Notes on an antibody Fv against a phage tail protein from Enterobacteriaceae

A tyrosine in a glycine-rich loop is the most distinctive feature of this site. Its large aromatic ring offers a broad surface to lean on, and a second tyrosine follows it directly in the sequence. The loop belongs to a phage tail protein from Enterobacteriaceae, and the sequence shown may be only one domain of it. The binder is an antibody Fv, with a heavy chain (HC) and a light chain (LC). Structures and binding effects alike are computed here, and no experiment has yet tested them.

Target sequence: MAWGIQTWDANGNANNYGINPVNVVGTFRLNKNQITGDYKFTVPLGCKLDVMPVSLNFAFDTTARRRFVISGGTVSVKDGAGYYGVDADQASEVFCLVIAVRV
Starting binder, HC then LC: VH: EVQLVESGGGLVQPGGSLRLSCAASGFDIYYSVTHWVRQAPGKGLEWVASIPPPVGETSYADSVKGRFTISADTSKNTAYLQMNSLRAEDTAVYYCARIGPSDDDDDDSELKYYWGQGTLVTVSS VL: DIQMTQSPSSLSASVGDRVTITCRASQSIDDALAWYQQKPGSAPSLLIYSASTLGSGVPSRFSGSRSGTDFTLTISSLQPEDFATYYCQQRLSTPIWTFGQGTKVEIK

Binder residues carry the label HC or LC, and are numbered sequentially along each chain. The tyrosine pair is the target's Tyr83 and Tyr84. Around it lie the target's Gly80, Ala81, Gly82 and Gly85, strand residues Arg65, Arg67, Val69, Lys78 and Asp79, and a second loop region with Asn33, Ile35, Thr62, Thr63 and Ala64. In the starting model, HC Val33, Pro52 and Pro53 rest against Tyr84, while HC Pro101 and Leu111 reach Tyr83. LC Arg91 forms a salt bridge with Asp79, and LC Leu92, Thr94 and Pro95 cover the second loop region. This starting design is the current lead until a variant replaces it.

The first variant is HC Leu111Asn, in CDR-H3. It is far inferior by the score, and the current lead stays. Leucine lies against the target's Asp79 and Tyr83. The model cannot place the asparagine variant reliably, so its new contacts cannot be read. A likely reason is polarity: an amide is a poorer partner than leucine for the ring of Tyr83.

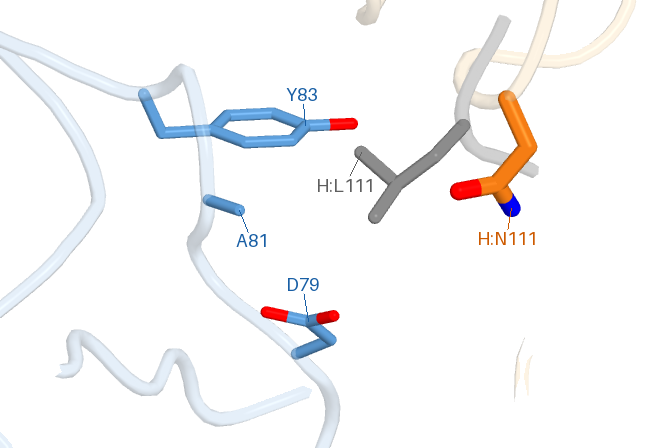
HC Leu111Asn, laid onto the earlier design's pose, with the old side chain gray, the new one orange and the target's Asp79, Ala81 and Tyr83 blue. Throughout, dashed lines are the polar contacts of just the one model drawn; the text follows the consensus of the predictions, so the two can differ.

HC Asp108Ser changes another CDR-H3 residue. Predicted affinity is about the same, and the current lead is kept. Aspartate only grazes the target's Arg67 and Val69, and serine only grazes Arg67. The negative charge near an arginine looks useful on paper, but the contact is so slight that losing it probably costs little.

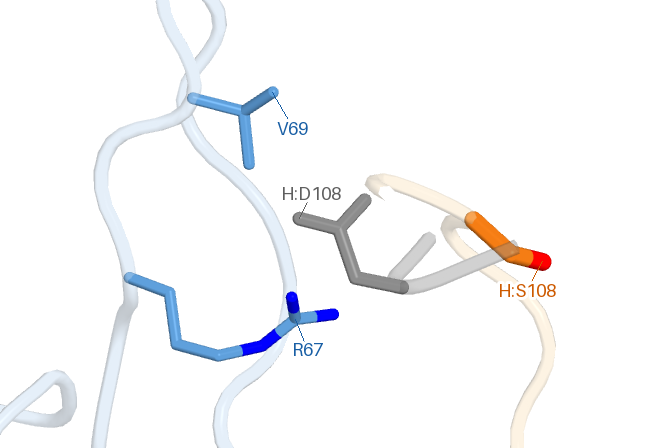
HC Asp108Ser beside the target's Arg67 and Val69.

HC Leu111Val returns to the leucine that touches the target's Asp79 and Tyr83. The variant is strongly disfavored by the calculation, so leucine remains. Again the model finds no trustworthy placement. Valine is apolar too, but shorter, so the inference here is one of size: it may not fill the space that leucine fills.

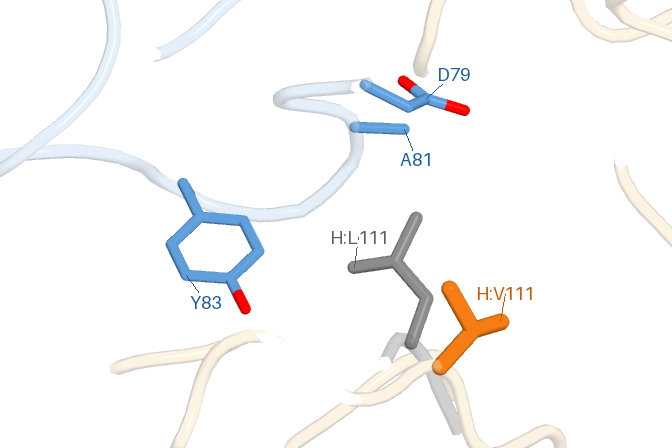
HC Leu111Val, laid onto the earlier design's pose, near the target's Asp79, Ala81 and Tyr83.

HC Pro101Thr/LC Arg91Tyr changes one CDR-H3 and one CDR-L3 residue together. The pair is predicted to weaken binding greatly, and neither change is carried forward. In the current lead, HC Pro101 sits against the target's Tyr83 and LC Arg91 pairs with Asp79. Neither replacement is placed with confidence. Tyrosine cannot supply arginine's positive charge, which may contribute, but the variant does not show which change does the harm.

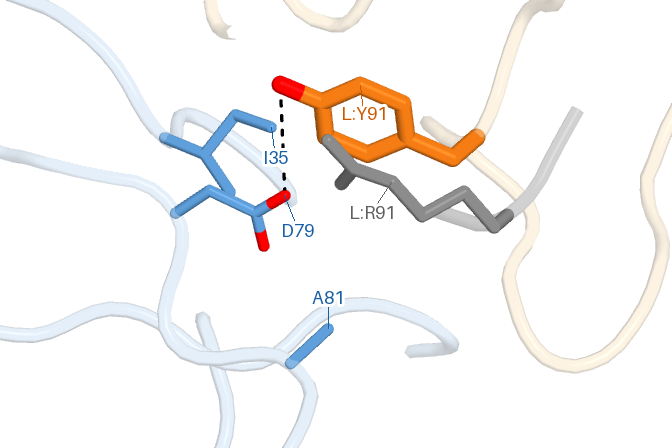
LC Arg91Tyr, with the target's Ile35, Asp79 and Ala81.

LC Ala32Phe enlarges a small CDR-L1 side chain. It is superior by the score, and the variant becomes the current lead. Alanine merely brushes the target's Ile35 and Asp79, whereas phenylalanine lies against Asn33, Ile35 and Ala64. Nearby, LC Asp30 gives up its contacts with Ile35 and Thr36 and hydrogen-bonds to Asn33 instead, and LC Ser93 gains a hydrogen bond to Thr63. The larger apolar surface is the likeliest source of the gain.

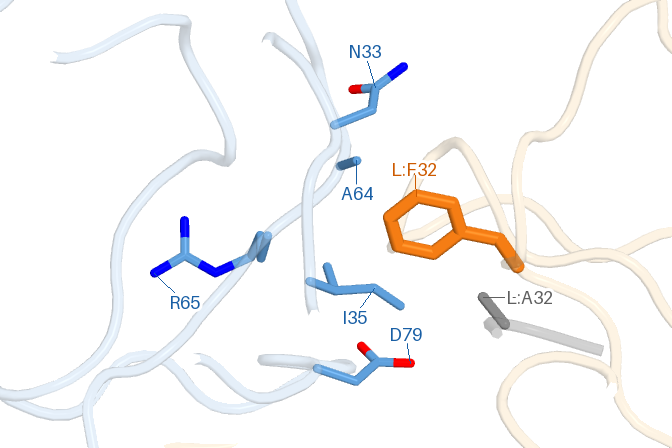
LC Ala32Phe among the target's Asn33, Ile35, Ala64, Arg65 and Asp79.

HC Ser109Trp/LC Arg91Asn again joins a CDR-H3 change to one at LC 91. Predicted affinity is much lower, and the current lead stands. HC Ser109 makes a backbone hydrogen bond to the target's Arg67 and touches Lys78, while LC Arg91 holds the salt bridge with Asp79. The model gives no dependable position for either new residue. Asparagine is neutral, so it cannot keep the salt bridge, yet the bulk of tryptophan may matter as much, and the two effects cannot be separated.

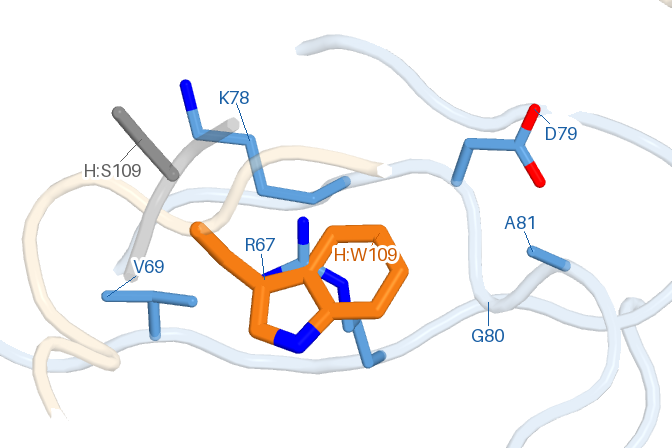
HC Ser109Trp, laid onto the earlier design's pose, with the target's Arg67, Val69, Lys78, Asp79, Gly80 and Ala81.

LC Thr94Asn swaps one polar CDR-L3 side chain for another. The calculation sees little difference, and threonine is retained. Threonine hydrogen-bonds to the backbone of the target's Thr63 through both its own backbone and its side chain, and also touches Arg65. Asparagine makes only light contact with Thr63 and its surroundings. Meanwhile LC Leu92 gains a backbone hydrogen bond to Thr63, as HC Ser109 loses its contact with Lys78 and LC Ser93 its bond to Thr63. The new bond may offset part of what is lost.

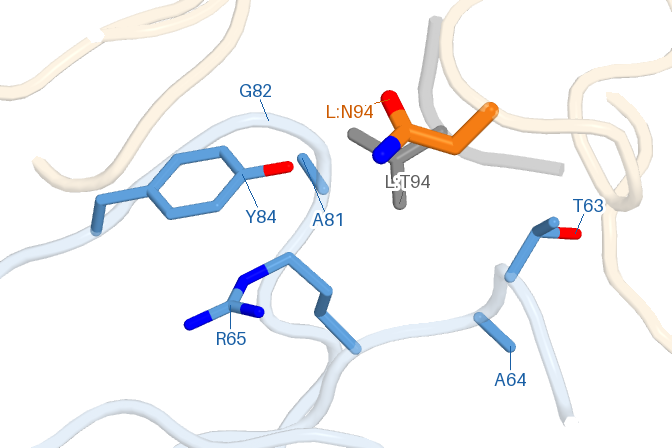
LC Thr94Asn near the target's Thr63, Ala64, Arg65, Ala81, Gly82 and Tyr84.

HC Pro53Lys/LC Phe32Leu combines a CDR-H2 change with one at the phenylalanine now in CDR-L1. The pair is predicted to diminish binding severely, and both original residues stay. HC Pro53 only skims the target's Tyr84, while LC Phe32 covers Asn33, Ile35 and Ala64. Neither new side chain has a confident placement. Leucine is apolar but smaller than phenylalanine and lacks its ring, which could account for some of the loss. The lysine could account for some too, and nothing here divides the blame.

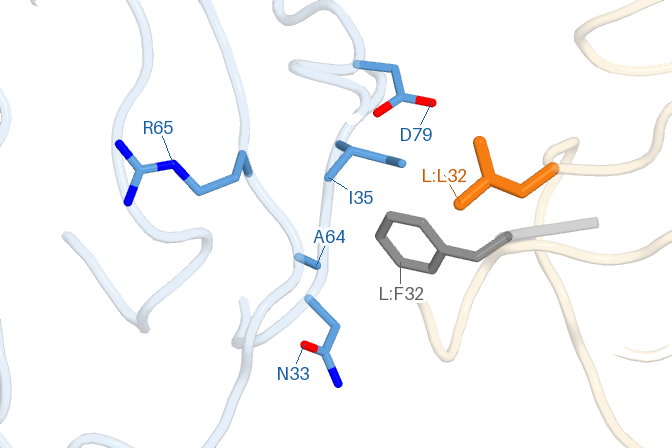
LC Phe32Leu with the target's Asn33, Ile35, Ala64, Arg65 and Asp79.

HC Ser109Gly/LC Ser93Tyr trims a CDR-H3 side chain and enlarges one in CDR-L3. The pair is favored by the calculation and becomes the current lead. HC Ser109 loses its backbone bond to the target's Arg67, but the neighboring HC Glu110 now makes one. LC Ser93 gives up a hydrogen bond to Thr63, and the new tyrosine only grazes that residue. LC Arg91 comes to rest on Ala81, and LC Thr94 gains a backbone hydrogen bond to Thr63 while leaving Arg65. These rearrangements may explain the gain, but it belongs to the pair and not to either change alone.

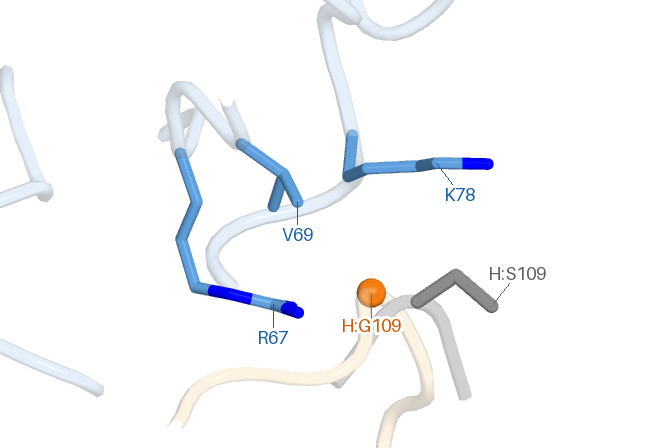
HC Ser109Gly beside the target's Arg67, Val69 and Lys78.

HC Tyr30Glu puts a negative charge in place of an aromatic ring in CDR-H1. Predicted affinity is essentially unchanged, and tyrosine stays. Neither residue keeps a steady contact with the target, which probably explains why so large a change in chemistry matters so little.

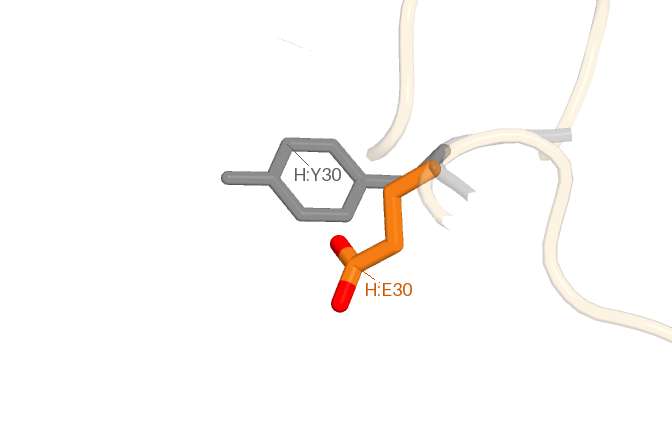
HC Tyr30Glu, where no target residue is close enough to be drawn.

HC Tyr31Phe removes a hydroxyl from the next CDR-H1 residue. The score barely moves, and the current lead is kept. Tyrosine lies against the target's Tyr83 and shares a backbone-to-backbone hydrogen bond with Tyr84. Phenylalanine keeps both and also touches Tyr84 and Gly85. The ring and the backbone bond both survive, so the hydroxyl seems to add little.

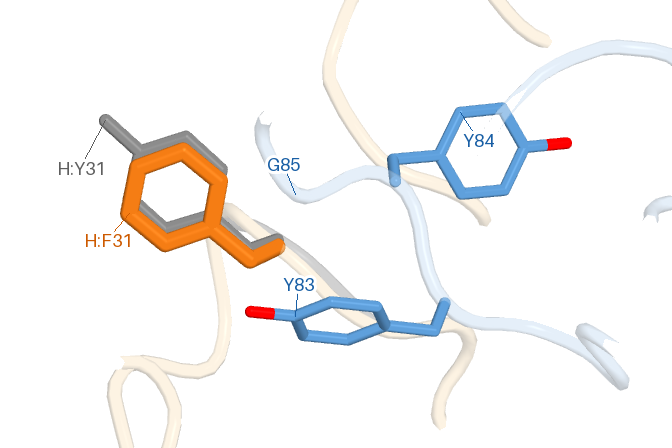
HC Tyr31Phe with the target's Tyr83, Tyr84 and Gly85.

HC Leu111Met tries a longer, more flexible apolar side chain in CDR-H3. It is inferior by the score, and leucine remains. Both residues rest against the target's Asp79 and Ala81, so the direct contacts do not explain the drop. What changes is nearby: HC Glu110 loses its backbone bond to Arg67, and LC Arg91 loses its contact with Ala81. Methionine's different shape may disturb these neighbors.

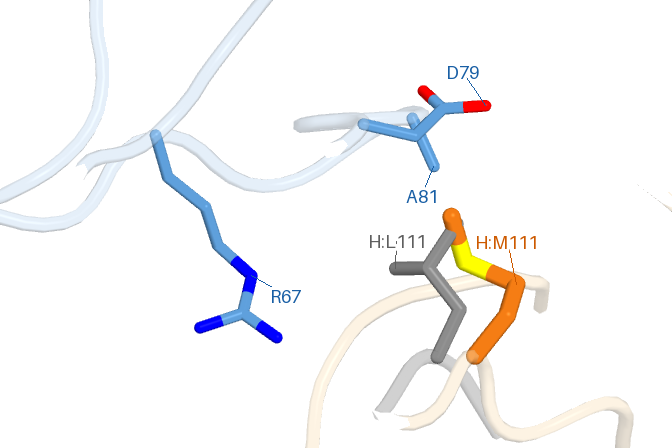
HC Leu111Met near the target's Arg67, Asp79 and Ala81.

HC Tyr31Arg replaces the CDR-H1 ring with a long, positively charged side chain. The predicted effect on binding is negligible, and tyrosine stays. Arginine loses the contact with the target's Tyr83, but the backbone-to-backbone hydrogen bond with Tyr84 remains. That bond does not depend on the side chain, which may be why the position tolerates such different residues.

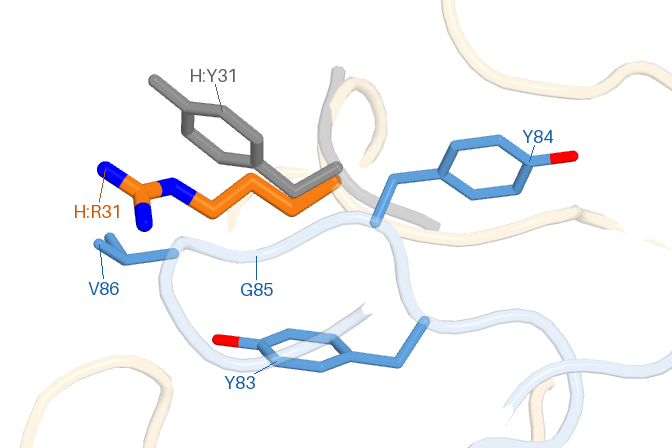
HC Tyr31Arg with the target's Tyr83, Tyr84, Gly85 and Val86.

HC Tyr30Glu/HC Pro101Phe changes one residue in CDR-H1 and one in CDR-H3. The pair is heavily disfavored by the calculation, so neither is adopted. Position 30 has no steady target contact before or after. At position 101, proline touches the target's Arg67 and Tyr83, and phenylalanine touches both and Gly80 as well. HC Glu110 loses its backbone bond to Arg67. More contact thus comes with a much poorer prediction, and the contacts do not explain its size.

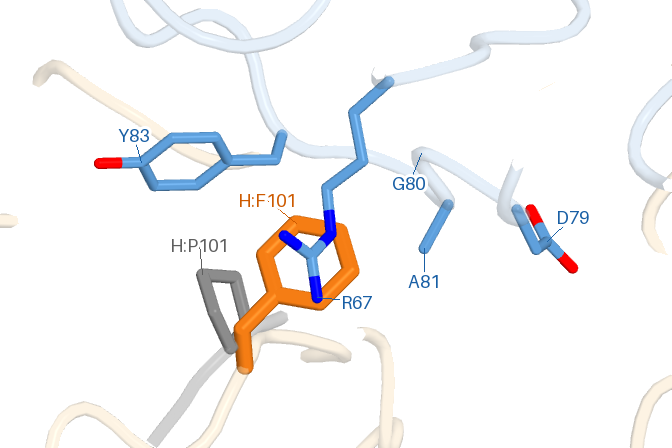
HC Pro101Phe, from the variant that also carries HC Tyr30Glu, with the target's Arg67, Asp79, Gly80, Ala81 and Tyr83.

HC Pro101Phe on its own isolates the CDR-H3 half of that pair. Predicted affinity is lower, though the fall is smaller than for the pair, and proline stays. The contacts shift as before: phenylalanine adds Gly80 to Arg67 and Tyr83, and HC Glu110 loses its bond to Arg67. Phenylalanine is much bulkier than proline and may push the loop out of its preferred arrangement. The extra loss in the pair remains unexplained, since HC Tyr30Glu alone is neutral.

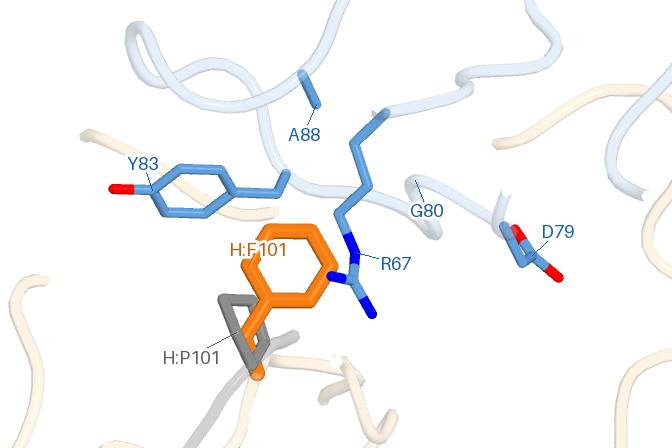
HC Pro101Phe alone, with the target's Arg67, Asp79, Gly80, Tyr83 and Ala88.

HC Gly100Trp places the largest side chain where CDR-H3 has none. The variant is predicted to weaken binding, and glycine remains. Glycine has no steady target contact, while tryptophan lies against the target's Tyr83, and LC Tyr93 gains contact with Thr63. In exchange, HC Glu110 loses its bond to Arg67, HC Leu111 leaves Ala81, and LC Ser50 loses a hydrogen bond to Asp79. The bulk of tryptophan probably gains one aromatic contact at the expense of several neighbors.

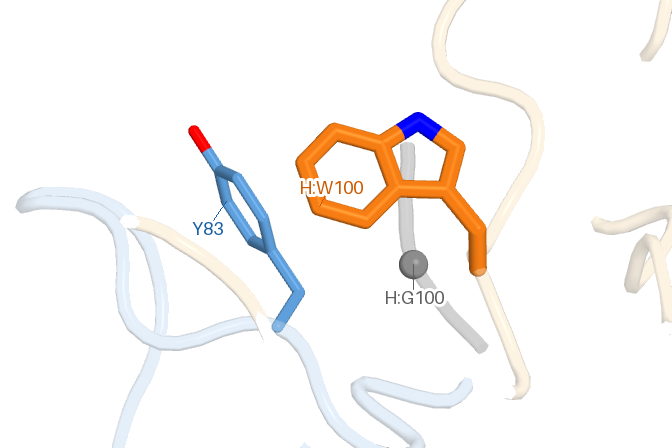
HC Gly100Trp beside the target's Tyr83.

HC Ser32Tyr introduces an aromatic ring in CDR-H1. It is predicted to boost binding, and the variant becomes the current lead. Serine only brushes the target's Gly82 and Tyr83, whereas tyrosine rests firmly on Tyr83. HC Val55 also reaches Tyr84, LC Leu92 forms a backbone-to-backbone hydrogen bond with Ala64, and LC Tyr93 touches Thr62. Some contacts go: the HC Glu110 bond to Arg67, the LC Asp30 bond to Asn33, and the touch of LC Phe32 on Asn33. The added aromatic surface against Tyr83 plausibly outweighs them.

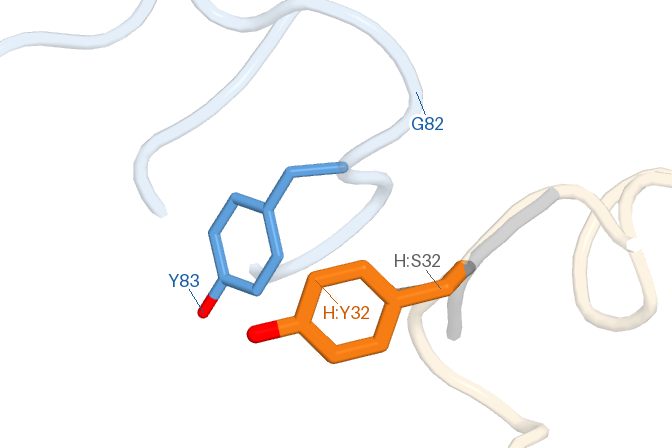
HC Ser32Tyr with the target's Gly82 and Tyr83.

The overall best design is therefore the one carrying HC Ser32Tyr, HC Ser109Gly, LC Ala32Phe and LC Ser93Tyr. It is far superior to the starting design by the score, and its modelled interface is held with moderate confidence.

Best binder, HC then LC: VH: EVQLVESGGGLVQPGGSLRLSCAASGFDIYYYVTHWVRQAPGKGLEWVASIPPPVGETSYADSVKGRFTISADTSKNTAYLQMNSLRAEDTAVYYCARIGPSDDDDDDGELKYYWGQGTLVTVSS VL: DIQMTQSPSSLSASVGDRVTITCRASQSIDDFLAWYQQKPGSAPSLLIYSASTLGSGVPSRFSGSRSGTDFTLTISSLQPEDFATYYCQQRLYTPIWTFGQGTKVEIK

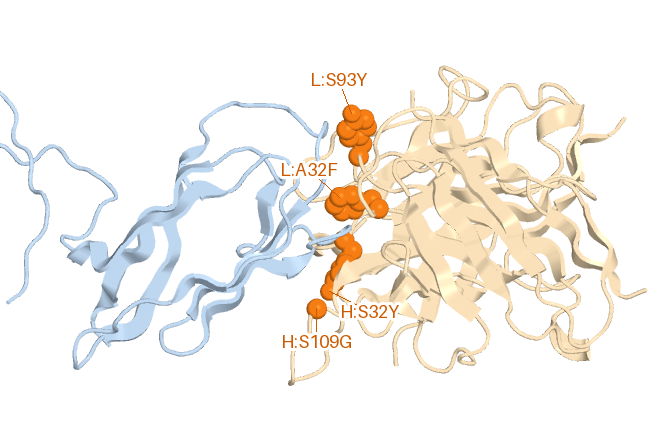
The whole final complex, with the target pale blue, the binder pale orange and the side chains that differ from the start shown as orange spheres.

What this target wants, as the predictions favor it, is apolar and aromatic surface around its tyrosine loop, with charge kept for its charged strand residues. HC 32 does better with tyrosine than with serine, set against the target's Tyr83. LC 32 favors phenylalanine over alanine, covering Ile35 and Ala64; leucine there is doubtful, having been tried only alongside HC Pro53Lys. HC 111 wants leucine itself, since asparagine, valine and methionine all fare worse.

Compact residues suit the middle of CDR-H3. Proline at HC 101 is preferred to phenylalanine, and glycine at HC 100 to tryptophan, even though both larger residues gain contacts. More contact is not automatically better. Glycine at HC 109 and tyrosine at LC 93 are favored as a pair, with their separate shares unknown.

For charge, LC Arg91 opposite the target's Asp79 is worth keeping, although both of its replacements came with a second change. HC Asp107 forms a salt bridge with the target's Arg67 in the final model, and no variant tests it. The same holds for HC Val33, Pro52, Pro54 and Val55, which line Tyr84.

Other positions are forgiving. HC 30, HC 31, HC 108 and LC 94 each accept the changes tried alone with little predicted effect. The things to avoid are a polar or misfitting side chain at HC 111 and added bulk at HC 100 or 101. Removing the charge at LC 91 also looks risky, though less certainly so.